Designing a small helical binder against rubrerythrin

The binding site on rubrerythrin poses a problem of mixed chemistry: greasy side chains lie among charged and polar ones on a largely helical surface. A binder has to cover the former without stranding the latter away from water or a partner. Every structure and every effect on binding described here is a computational prediction, and none has been measured.

Target sequence: MPIVFNAAEAFEMAQQIERNGARFYRKAADSNPAEASFLRQLADQEDEHLATFTELKNALPDRASESTAHDPDGEGSLYLQAIASGYVFDPKRDPSAILAGNETFQQIATTAIGLEKDSIVFYSGLKIVTLQQLGRDKLDLIIAEELQHIAWLSQKLDSK

Starting binder sequence: QKSAKDALLELALFFHENFDNLSPEEERKFFKLFFRFIKKHGLENFTVDDLEEFKKSFEEAIKQ

In silico complex, binder last:
Amino acid sequence: MPIVFNAAEAFEMAQQIERNGARFYRKAADSNPAEASFLRQLADQEDEHLATFTELKNALPDRASESTAHDPDGEGSLYLQAIASGYVFDPKRDPSAILAGNETFQQIATTAIGLEKDSIVFYSGLKIVTLQQLGRDKLDLIIAEELQHIAWLSQKLDSK
Amino acid sequence: QKSAKDALLELALFFHENFDNLSPEEERKFFKLFFRFIKKHGLENFTVDDLEEFKKSFEEAIKQ
């Protein structure tokens, strides 16, 4: 079933992505004592991103003004729909559900890097439906932080 | 061997890095070319070469 994203729905998807990420990292931390502090730090940052997306969603003007300013033909919404179609990733699927509790840190970090890459792909397109410069700056910061997560996870994989 | 997901990430980062320099019309050109390209190749079959072809086509389109 095709999903047509307006700005509110796009931010709701971003909230779900961050909620799923925090749940994934906390579940992984529960079964990986050596890395639990690091994994919980990542989960805490995902919670901060969730709060930011909640603020951005709550700051949206009436829906009619959104369609004329930054996505007049709906191309940004169609891009987000294609990305969230299930071929690239399915944001409705909870990635923590795949954790059995016996994964190595290498398995956790590899999965986490994939999830972080998916979020960056989605958030880059989300800039189109973000109606104000301050909100775009906040989104840029979130994207930079997700890239930092990939860097930290990759560094830990290289050190093992 | 780069995956379709990695190729899509590179495209997304290319867009992100250039977004503030695009006019609304150039943004629309990006997405129209993107949908043409995805229809031709499919999201699951995206390669590094396909990404480079798309970036080149977009760069040419905005120069006109």

The binder begins with its first two helices and the loop after them against the target, and its third helix clear of the interface. Mutations are always in the binder, whose residues run up to 64; all residues mentioned with higher numbers are the target's. Each variant is built on, and compared with, the best design so far.

1. Q: What do Leu9Phe and Phe19Ser, both in the first helix, do to the starting design? A: They are predicted to strengthen binding, and both are kept. Phe9 retains leucine's contacts with target Lys117, Ile120 and Val121 and also reaches Ile150. Ser19 trades packing against Lys127, Ile128 and Arg136 for a hydrogen bond to Lys127, while binder Glu27 gains a salt bridge to Arg136. A larger ring plausibly suits the greasy patch and a hydroxyl the charged one, though neither mutation is tested alone.

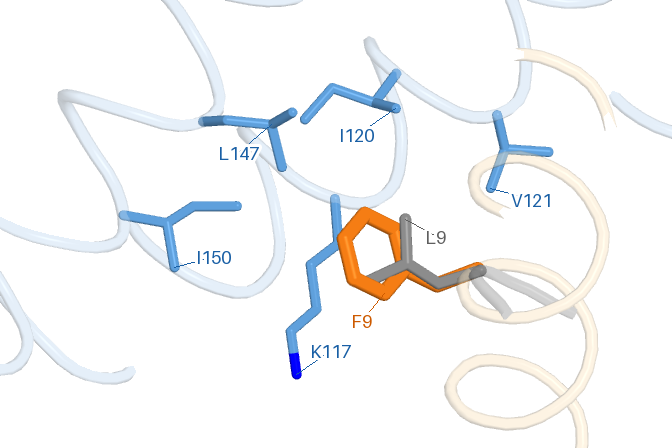
Leu9Phe, with the old side chain in gray, the new one in orange, and target Lys117, Ile120, Val121, Leu147 and Ile150 in blue. Dashes in these pictures mark polar contacts in a single prediction; the text counts only contacts that most of the models share.

2. Q: How does the binder fare with Lys5Trp, Ala12Arg, Phe15Tyr and Arg28Lys? A: Predicted affinity is much lower, and the variant is dropped. No reliable bound arrangement emerges, so only the old contacts offer clues. Tryptophan cannot reproduce the salt bridge from Lys5 to target Asp118, and arginine puts a long, charged side chain where Ala12 sits against Val121. Either could be costly.

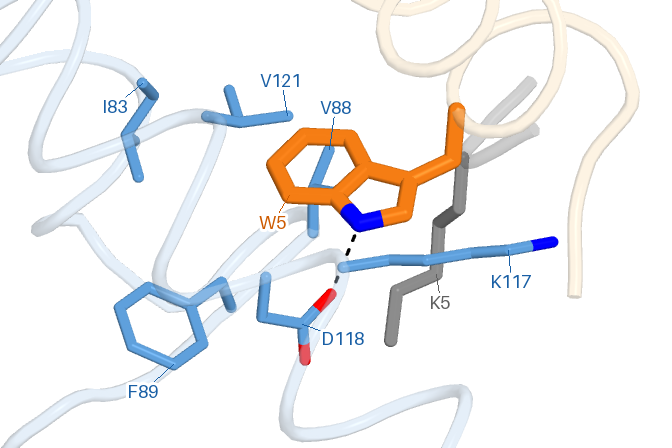
Lys5Trp near target Ile83, Val88, Lys117, Asp118 and Val121.

3. Q: What follows from combining His16Ala, Phe34Met, Phe35Tyr and Glu44Thr? A: The set is predicted to weaken binding and is discarded. His16 rests against target Asp140 and Ile143, whereas alanine only grazes its neighbors. Thr44 likewise loses most of glutamate's contact with Tyr87, including a backbone hydrogen bond. Met34 and Tyr35 still meet Tyr79 and Leu78, respectively, so thinner packing at positions 16 and 44 is one possible cause.

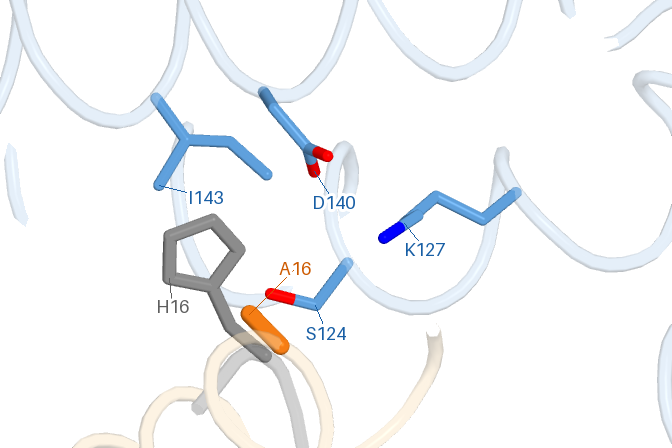
His16Ala beside target Ser124, Lys127, Asp140 and Ile143.

4. Q: What is the effect of Phe31Val and Lys32Arg in the second helix? A: Predicted affinity is about the same, so neither is adopted. Of the target residues under Phe31 (Glu75, Tyr79, Gly125 and Ile128), valine keeps only Ile128. Arg32 finds no stable partner, giving up lysine's salt bridge to Asp73. Binder Phe15 and Phe34 now reach Ile128 and Ser19 hydrogen-bonds to Arg136, which may offset the losses.

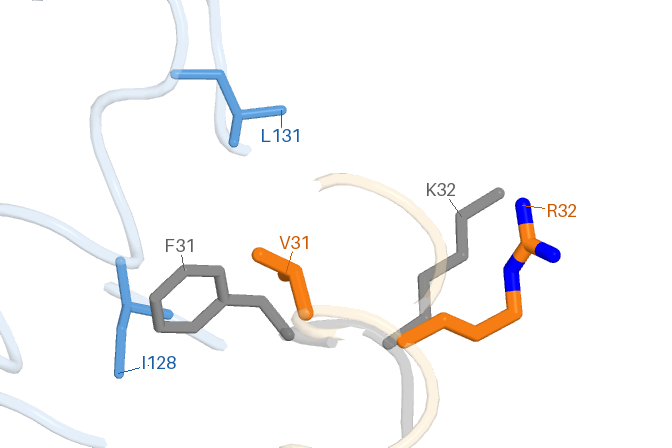
Phe31Val and Lys32Arg, with the old binder laid onto the new pose and target Ile128 and Leu131 drawn.

5. Q: Where do Lys5Arg, His16Phe, Lys32Arg and Leu43Ile leave the design? A: Predicted binding is essentially unchanged, and the best design so far stands. Arg5 preserves the salt bridge to target Asp118 but loses a hydrogen bond to the Val88 backbone. Phe16 extends to Ala144 and Leu147, Arg32 pairs with Glu75 as well as Asp73, and Ile43 adds Ile83. A longer list of contacts need not mean higher predicted affinity.

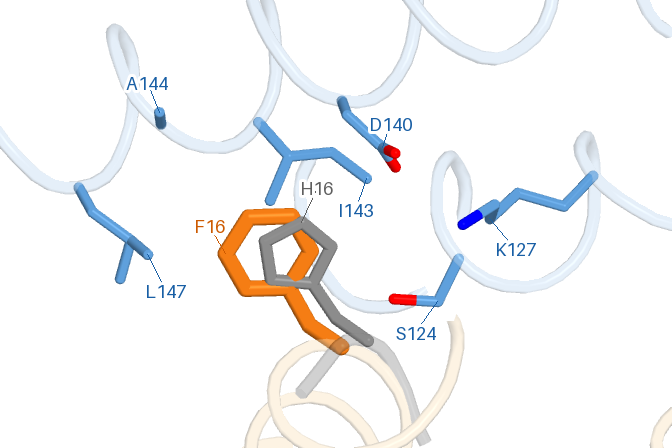
His16Phe among target Asp140, Ile143, Ala144 and Leu147.

6. Q: What happens with Ala12Ile in the first helix and Phe34Lys in the second? A: Predicted affinity is lower, and the pair is set aside. Ile12 touches target Ser124 as well as Val121, but binder Phe9 loses Val121 and Lys5 loses its hydrogen bond to Val88, suggesting that the extra bulk displaces the helix. Lys34 hydrogen-bonds to Ser124, perhaps a poor exchange for phenylalanine's ring against Tyr79.

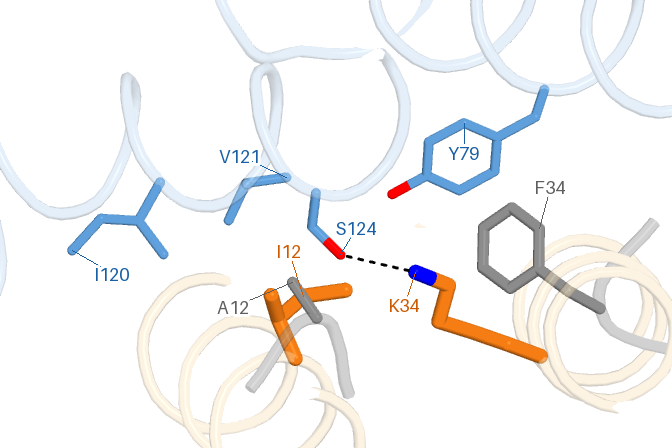
Ala12Ile and Phe34Lys near target Tyr79, Ile120, Val121 and Ser124.

7. Q: How do Phe9Met, Phe15Lys, Phe34Tyr and Phe35Arg affect the design? A: They are predicted to weaken binding sharply and are not retained. The complex cannot be modelled with confidence. The original rings cover the target around Ile120, Ser124, Tyr79 and Leu78, respectively. Replacing them all at once, with positive charges at 15 and 35, probably strips away too much nonpolar packing.

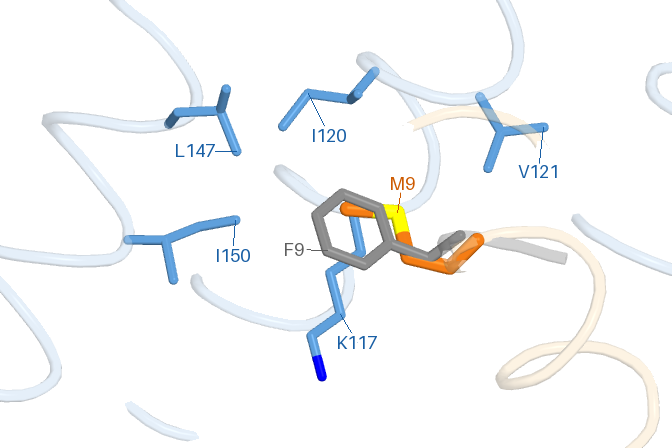
Phe9Met beside target Lys117, Ile120, Val121, Leu147 and Ile150.

8. Q: What does Phe35Asn do on its own? A: It is predicted to strengthen binding and is carried forward. Phe35 lies against target Leu78, while asparagine hydrogen-bonds to both the side chain and the backbone of Glu75. Since this is the only mutation, the credit belongs here. A compact amide seems to fit this polar edge in a way that the larger tyrosine and arginine tried earlier may not.

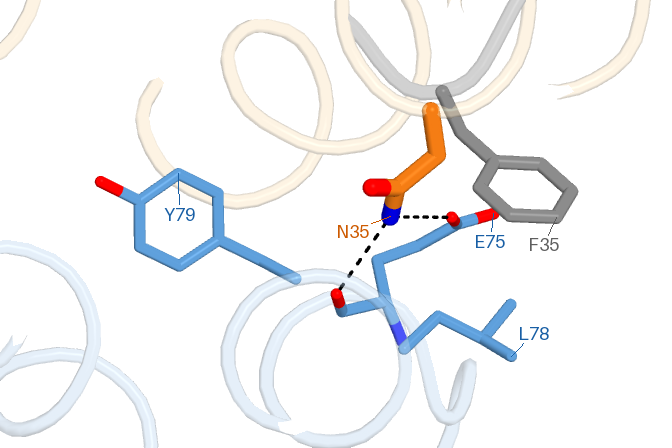
Phe35Asn with target Glu75, Leu78 and Tyr79.

9. Q: What comes of Lys5Gln, Ala12Thr, Phe15Tyr and Glu27Pro? A: Predicted affinity falls steeply, and the variant is abandoned. Gln5 hydrogen-bonds to target Asp118 and the Gly114 backbone but cannot form a salt bridge. Thr12 loses Ile120, and Tyr15 moves from Ser124 and Lys127 to Ile128. Pro27 gives up the salt bridge to Arg136 and, lacking a backbone NH, may disturb the second helix. The blame cannot be apportioned.

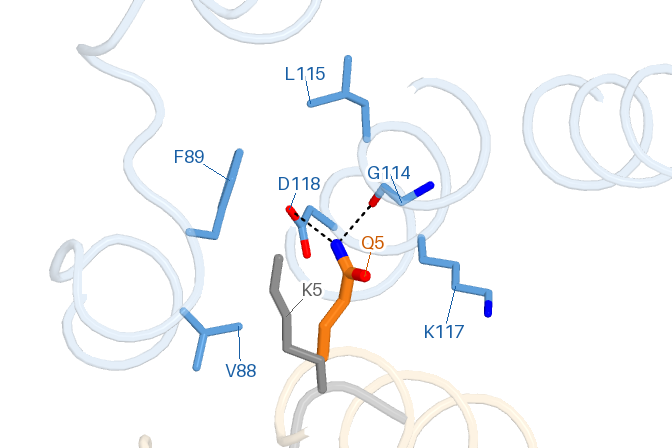
Lys5Gln near target Val88, Gly114, Lys117 and Asp118.

10. Q: What is the result of Phe34Tyr alone, which adds a hydroxyl group? A: The mutation is predicted to weaken binding, so Phe34 stays. The ring still sits against target Tyr79, but binder Leu8 loses its packing with Ile83, Val88 and Val121. The hydroxyl gains no hydrogen bond to the target and may nudge the neighboring helix away from this greasy patch.

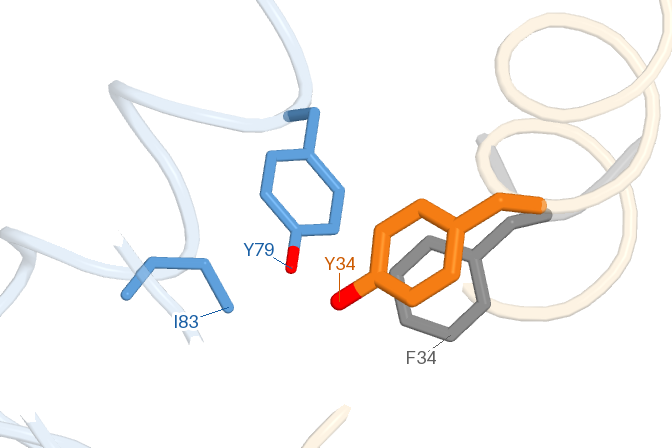
Phe34Tyr next to target Tyr79 and Ile83.

11. Q: What about Phe9Tyr, Lys32Glu, Phe34Tyr and Glu44Asp together? A: Predicted affinity is lower, and none is kept. Tyr9 swaps target Leu147 for Val121, Glu32 brings a negative charge close to Glu75, and Asp44 remains against Tyr87. Binder Leu8 again loses Ile83 and Val121. Charge repulsion may contribute, but Phe34Tyr is already unfavorable alone, so the other mutations cannot be judged individually.

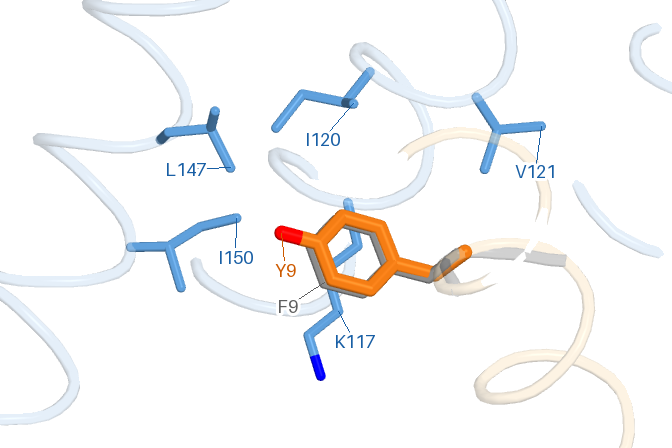
Phe9Tyr among target Lys117, Ile120, Val121, Leu147 and Ile150.

12. Q: How does the design respond to Phe9Ser and Glu27Phe? A: Predicted affinity is far lower, and the pair is rejected. No dependable bound structure is obtained. Serine is too small and polar to cover target Ile120, Leu147 and Ile150 as Phe9 does, and phenylalanine cannot replace Glu27 in its salt bridge to Arg136. Either loss, or both, could explain the result.

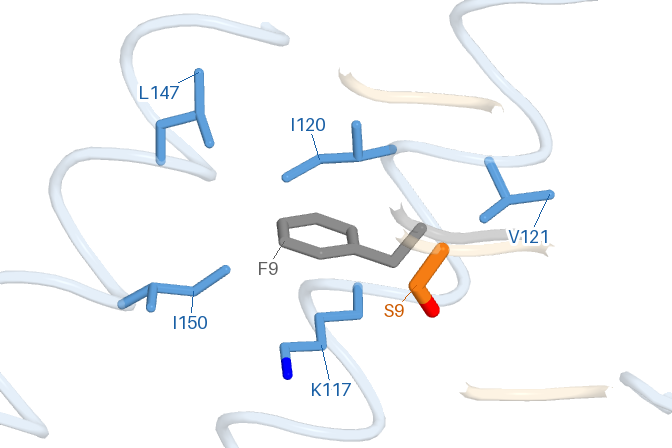
Phe9Ser facing target Lys117, Ile120, Val121, Leu147 and Ile150.

13. Q: What does Lys5Arg do by itself? A: Predicted affinity holds level, so lysine remains for now. Arginine keeps the salt bridge to target Asp118 and the packing against Val88, while its backbone hydrogen-bond partner shifts from Val88 to Gly114. Binder Glu44 loses contact with Tyr87. Either positive side chain appears able to serve here.

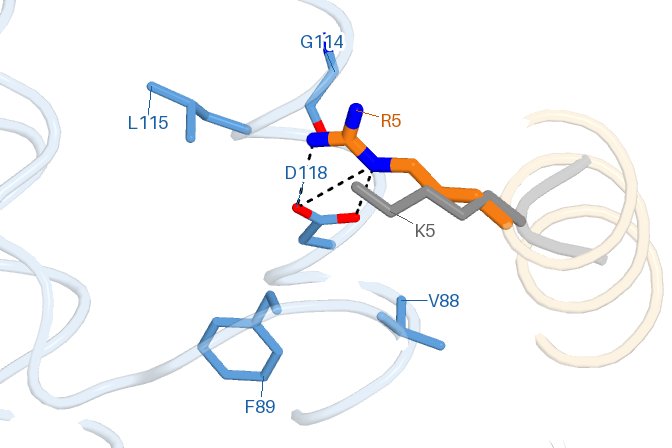
Lys5Arg with target Val88, Gly114 and Asp118.

14. Q: What happens when Lys5Arg is joined by Leu11Phe, His16Leu and Arg36Glu? A: The combination is predicted to strengthen binding, and all four are adopted. Phe11 reaches target Tyr79, where leucine has no lasting contact. Leu16 keeps Ile143 and exchanges Asp140 for Ser124. Arg5 behaves as before, and position 36 stays clear of the target. Since Lys5Arg alone is neutral, the new nonpolar packing at 11 and 16 is a plausible, though unisolated, source of the gain.

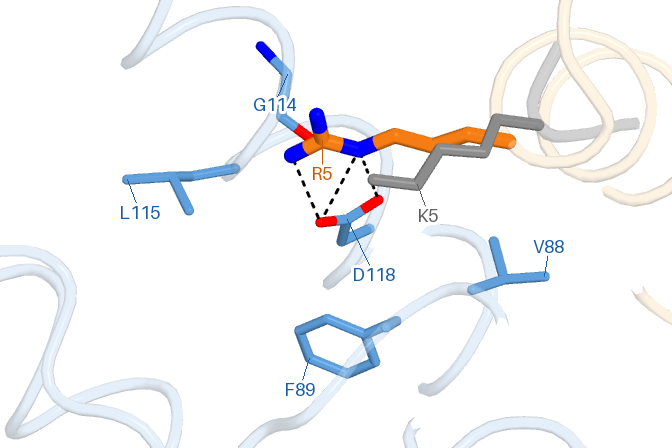
Lys5Arg beside target Val88, Phe89, Gly114, Leu115 and Asp118.

15. Q: What do Phe14Tyr in the first helix and Val48Phe, Leu51Val and Ala61Leu in the third do? A: Predicted affinity is higher, and all four are carried forward. None of these positions holds a steady contact with the target, before or after. Elsewhere, binder Asp6 gains a salt bridge to Lys117 and Asn35 packs against Leu78, while Arg5 and Ala12 lose some contacts. The contacts do not clearly explain the gain; altered packing within the binder is one possibility.

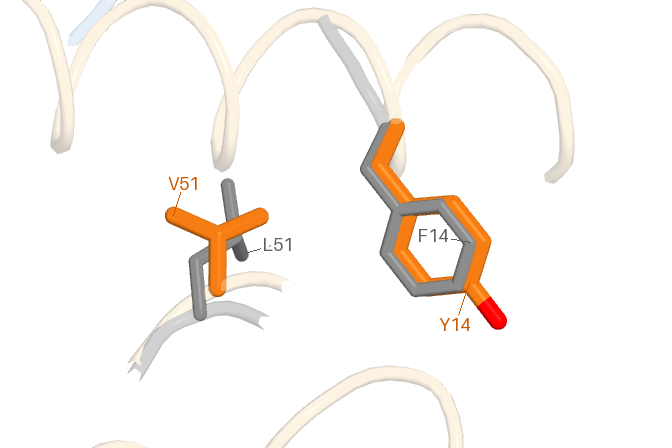
Phe14Tyr and Leu51Val, with no target residue near enough to be drawn.

16. Q: What is the outcome of Ala4Val in the first helix and Glu44Lys in the loop? A: Predicted binding scarcely moves, and the best design so far is retained. Val4 packs against target Val88, which alanine only brushes, but binder Leu43 loses Ile83. Lys44 lies against Tyr87 just as glutamate does, suggesting that this contact depends little on charge.

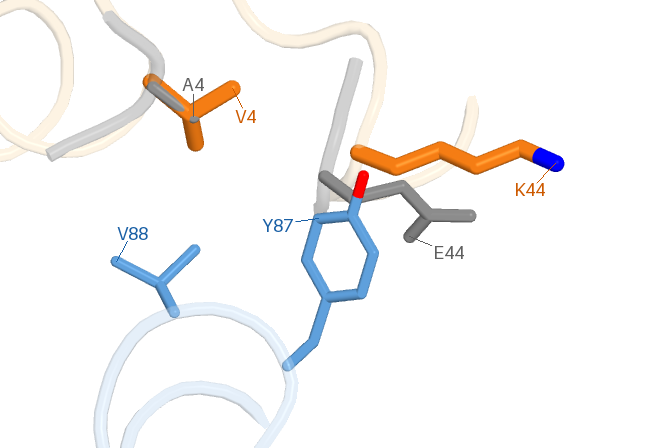
Glu44Lys and Ala4Val near target Tyr87 and Val88.

17. Q: How does the binder do with Ala4Met, Ala12Ile, Glu27Phe and Lys32His? A: They are predicted to weaken binding greatly and are dropped. Met4 packs against target Val88, and His32 hydrogen-bonds to Glu75. Ile12 spreads to Tyr79 and Ser124, while binder Phe11 and Asn35 both lose Tyr79, hinting at crowding. Phe27 trades the Arg136 salt bridge for contact with Lys127 and Ile128. Every variant that enlarges Ala12 or replaces Glu27 has lower predicted affinity, though always with other mutations present.

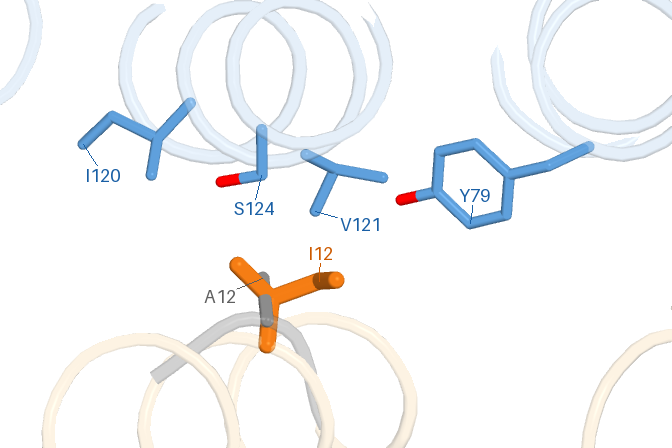
Ala12Ile among target Tyr79, Ile120, Val121 and Ser124.

The best design overall is variant 15, which also inherits the mutations of variants 1, 8 and 14. Its predicted affinity is far higher than that of the starting binder, and its interface is modelled with confidence.

Final binder sequence: QKSARDALFEFALYFLENSDNLSPEEERKFFKLFNEFIKKHGLENFTFDDVEEFKKSFEELIKQ

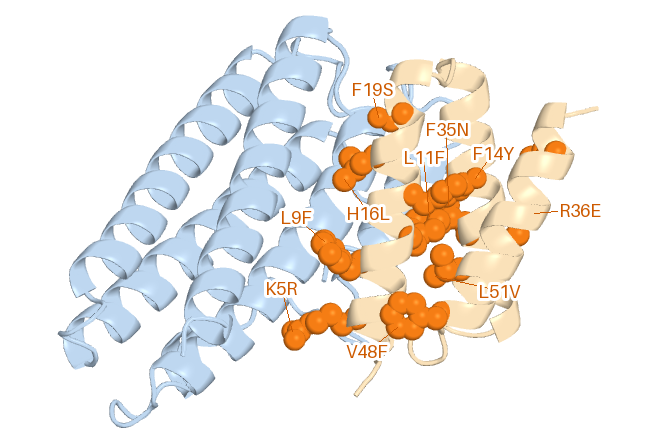
The whole final complex, with the target in pale blue, the binder in pale orange, and side chains that differ from the start as orange spheres.

What this target wants from a binder, according to the predictions, is close nonpolar packing with matched polar partners around it. They favor phenylalanine at binder position 9 against target Ile120, Leu147 and Ile150, at 11 and 34 against Tyr79, and at 15 over Ser124 and Lys127. Leucines at 8 and 43 cover Ile83 and Val88, leucine at 16 meets Ile143, and a small alanine at 12 fits against Val121. Among the polar positions, they favor lysine or arginine at 5 for Asp118, aspartate at 6 for Lys117, serine at 19 for Lys127, glutamate at 27 for Arg136, and asparagine at 35 for Glu75.

The predictions argue against a hydroxyl on the ring at 34. Less directly, because these mutations come only in groups, they also disfavor enlarging Ala12, replacing Phe9 or Phe15, removing the charge at 5 or 27, and placing a negative charge at 32 beside target Glu75.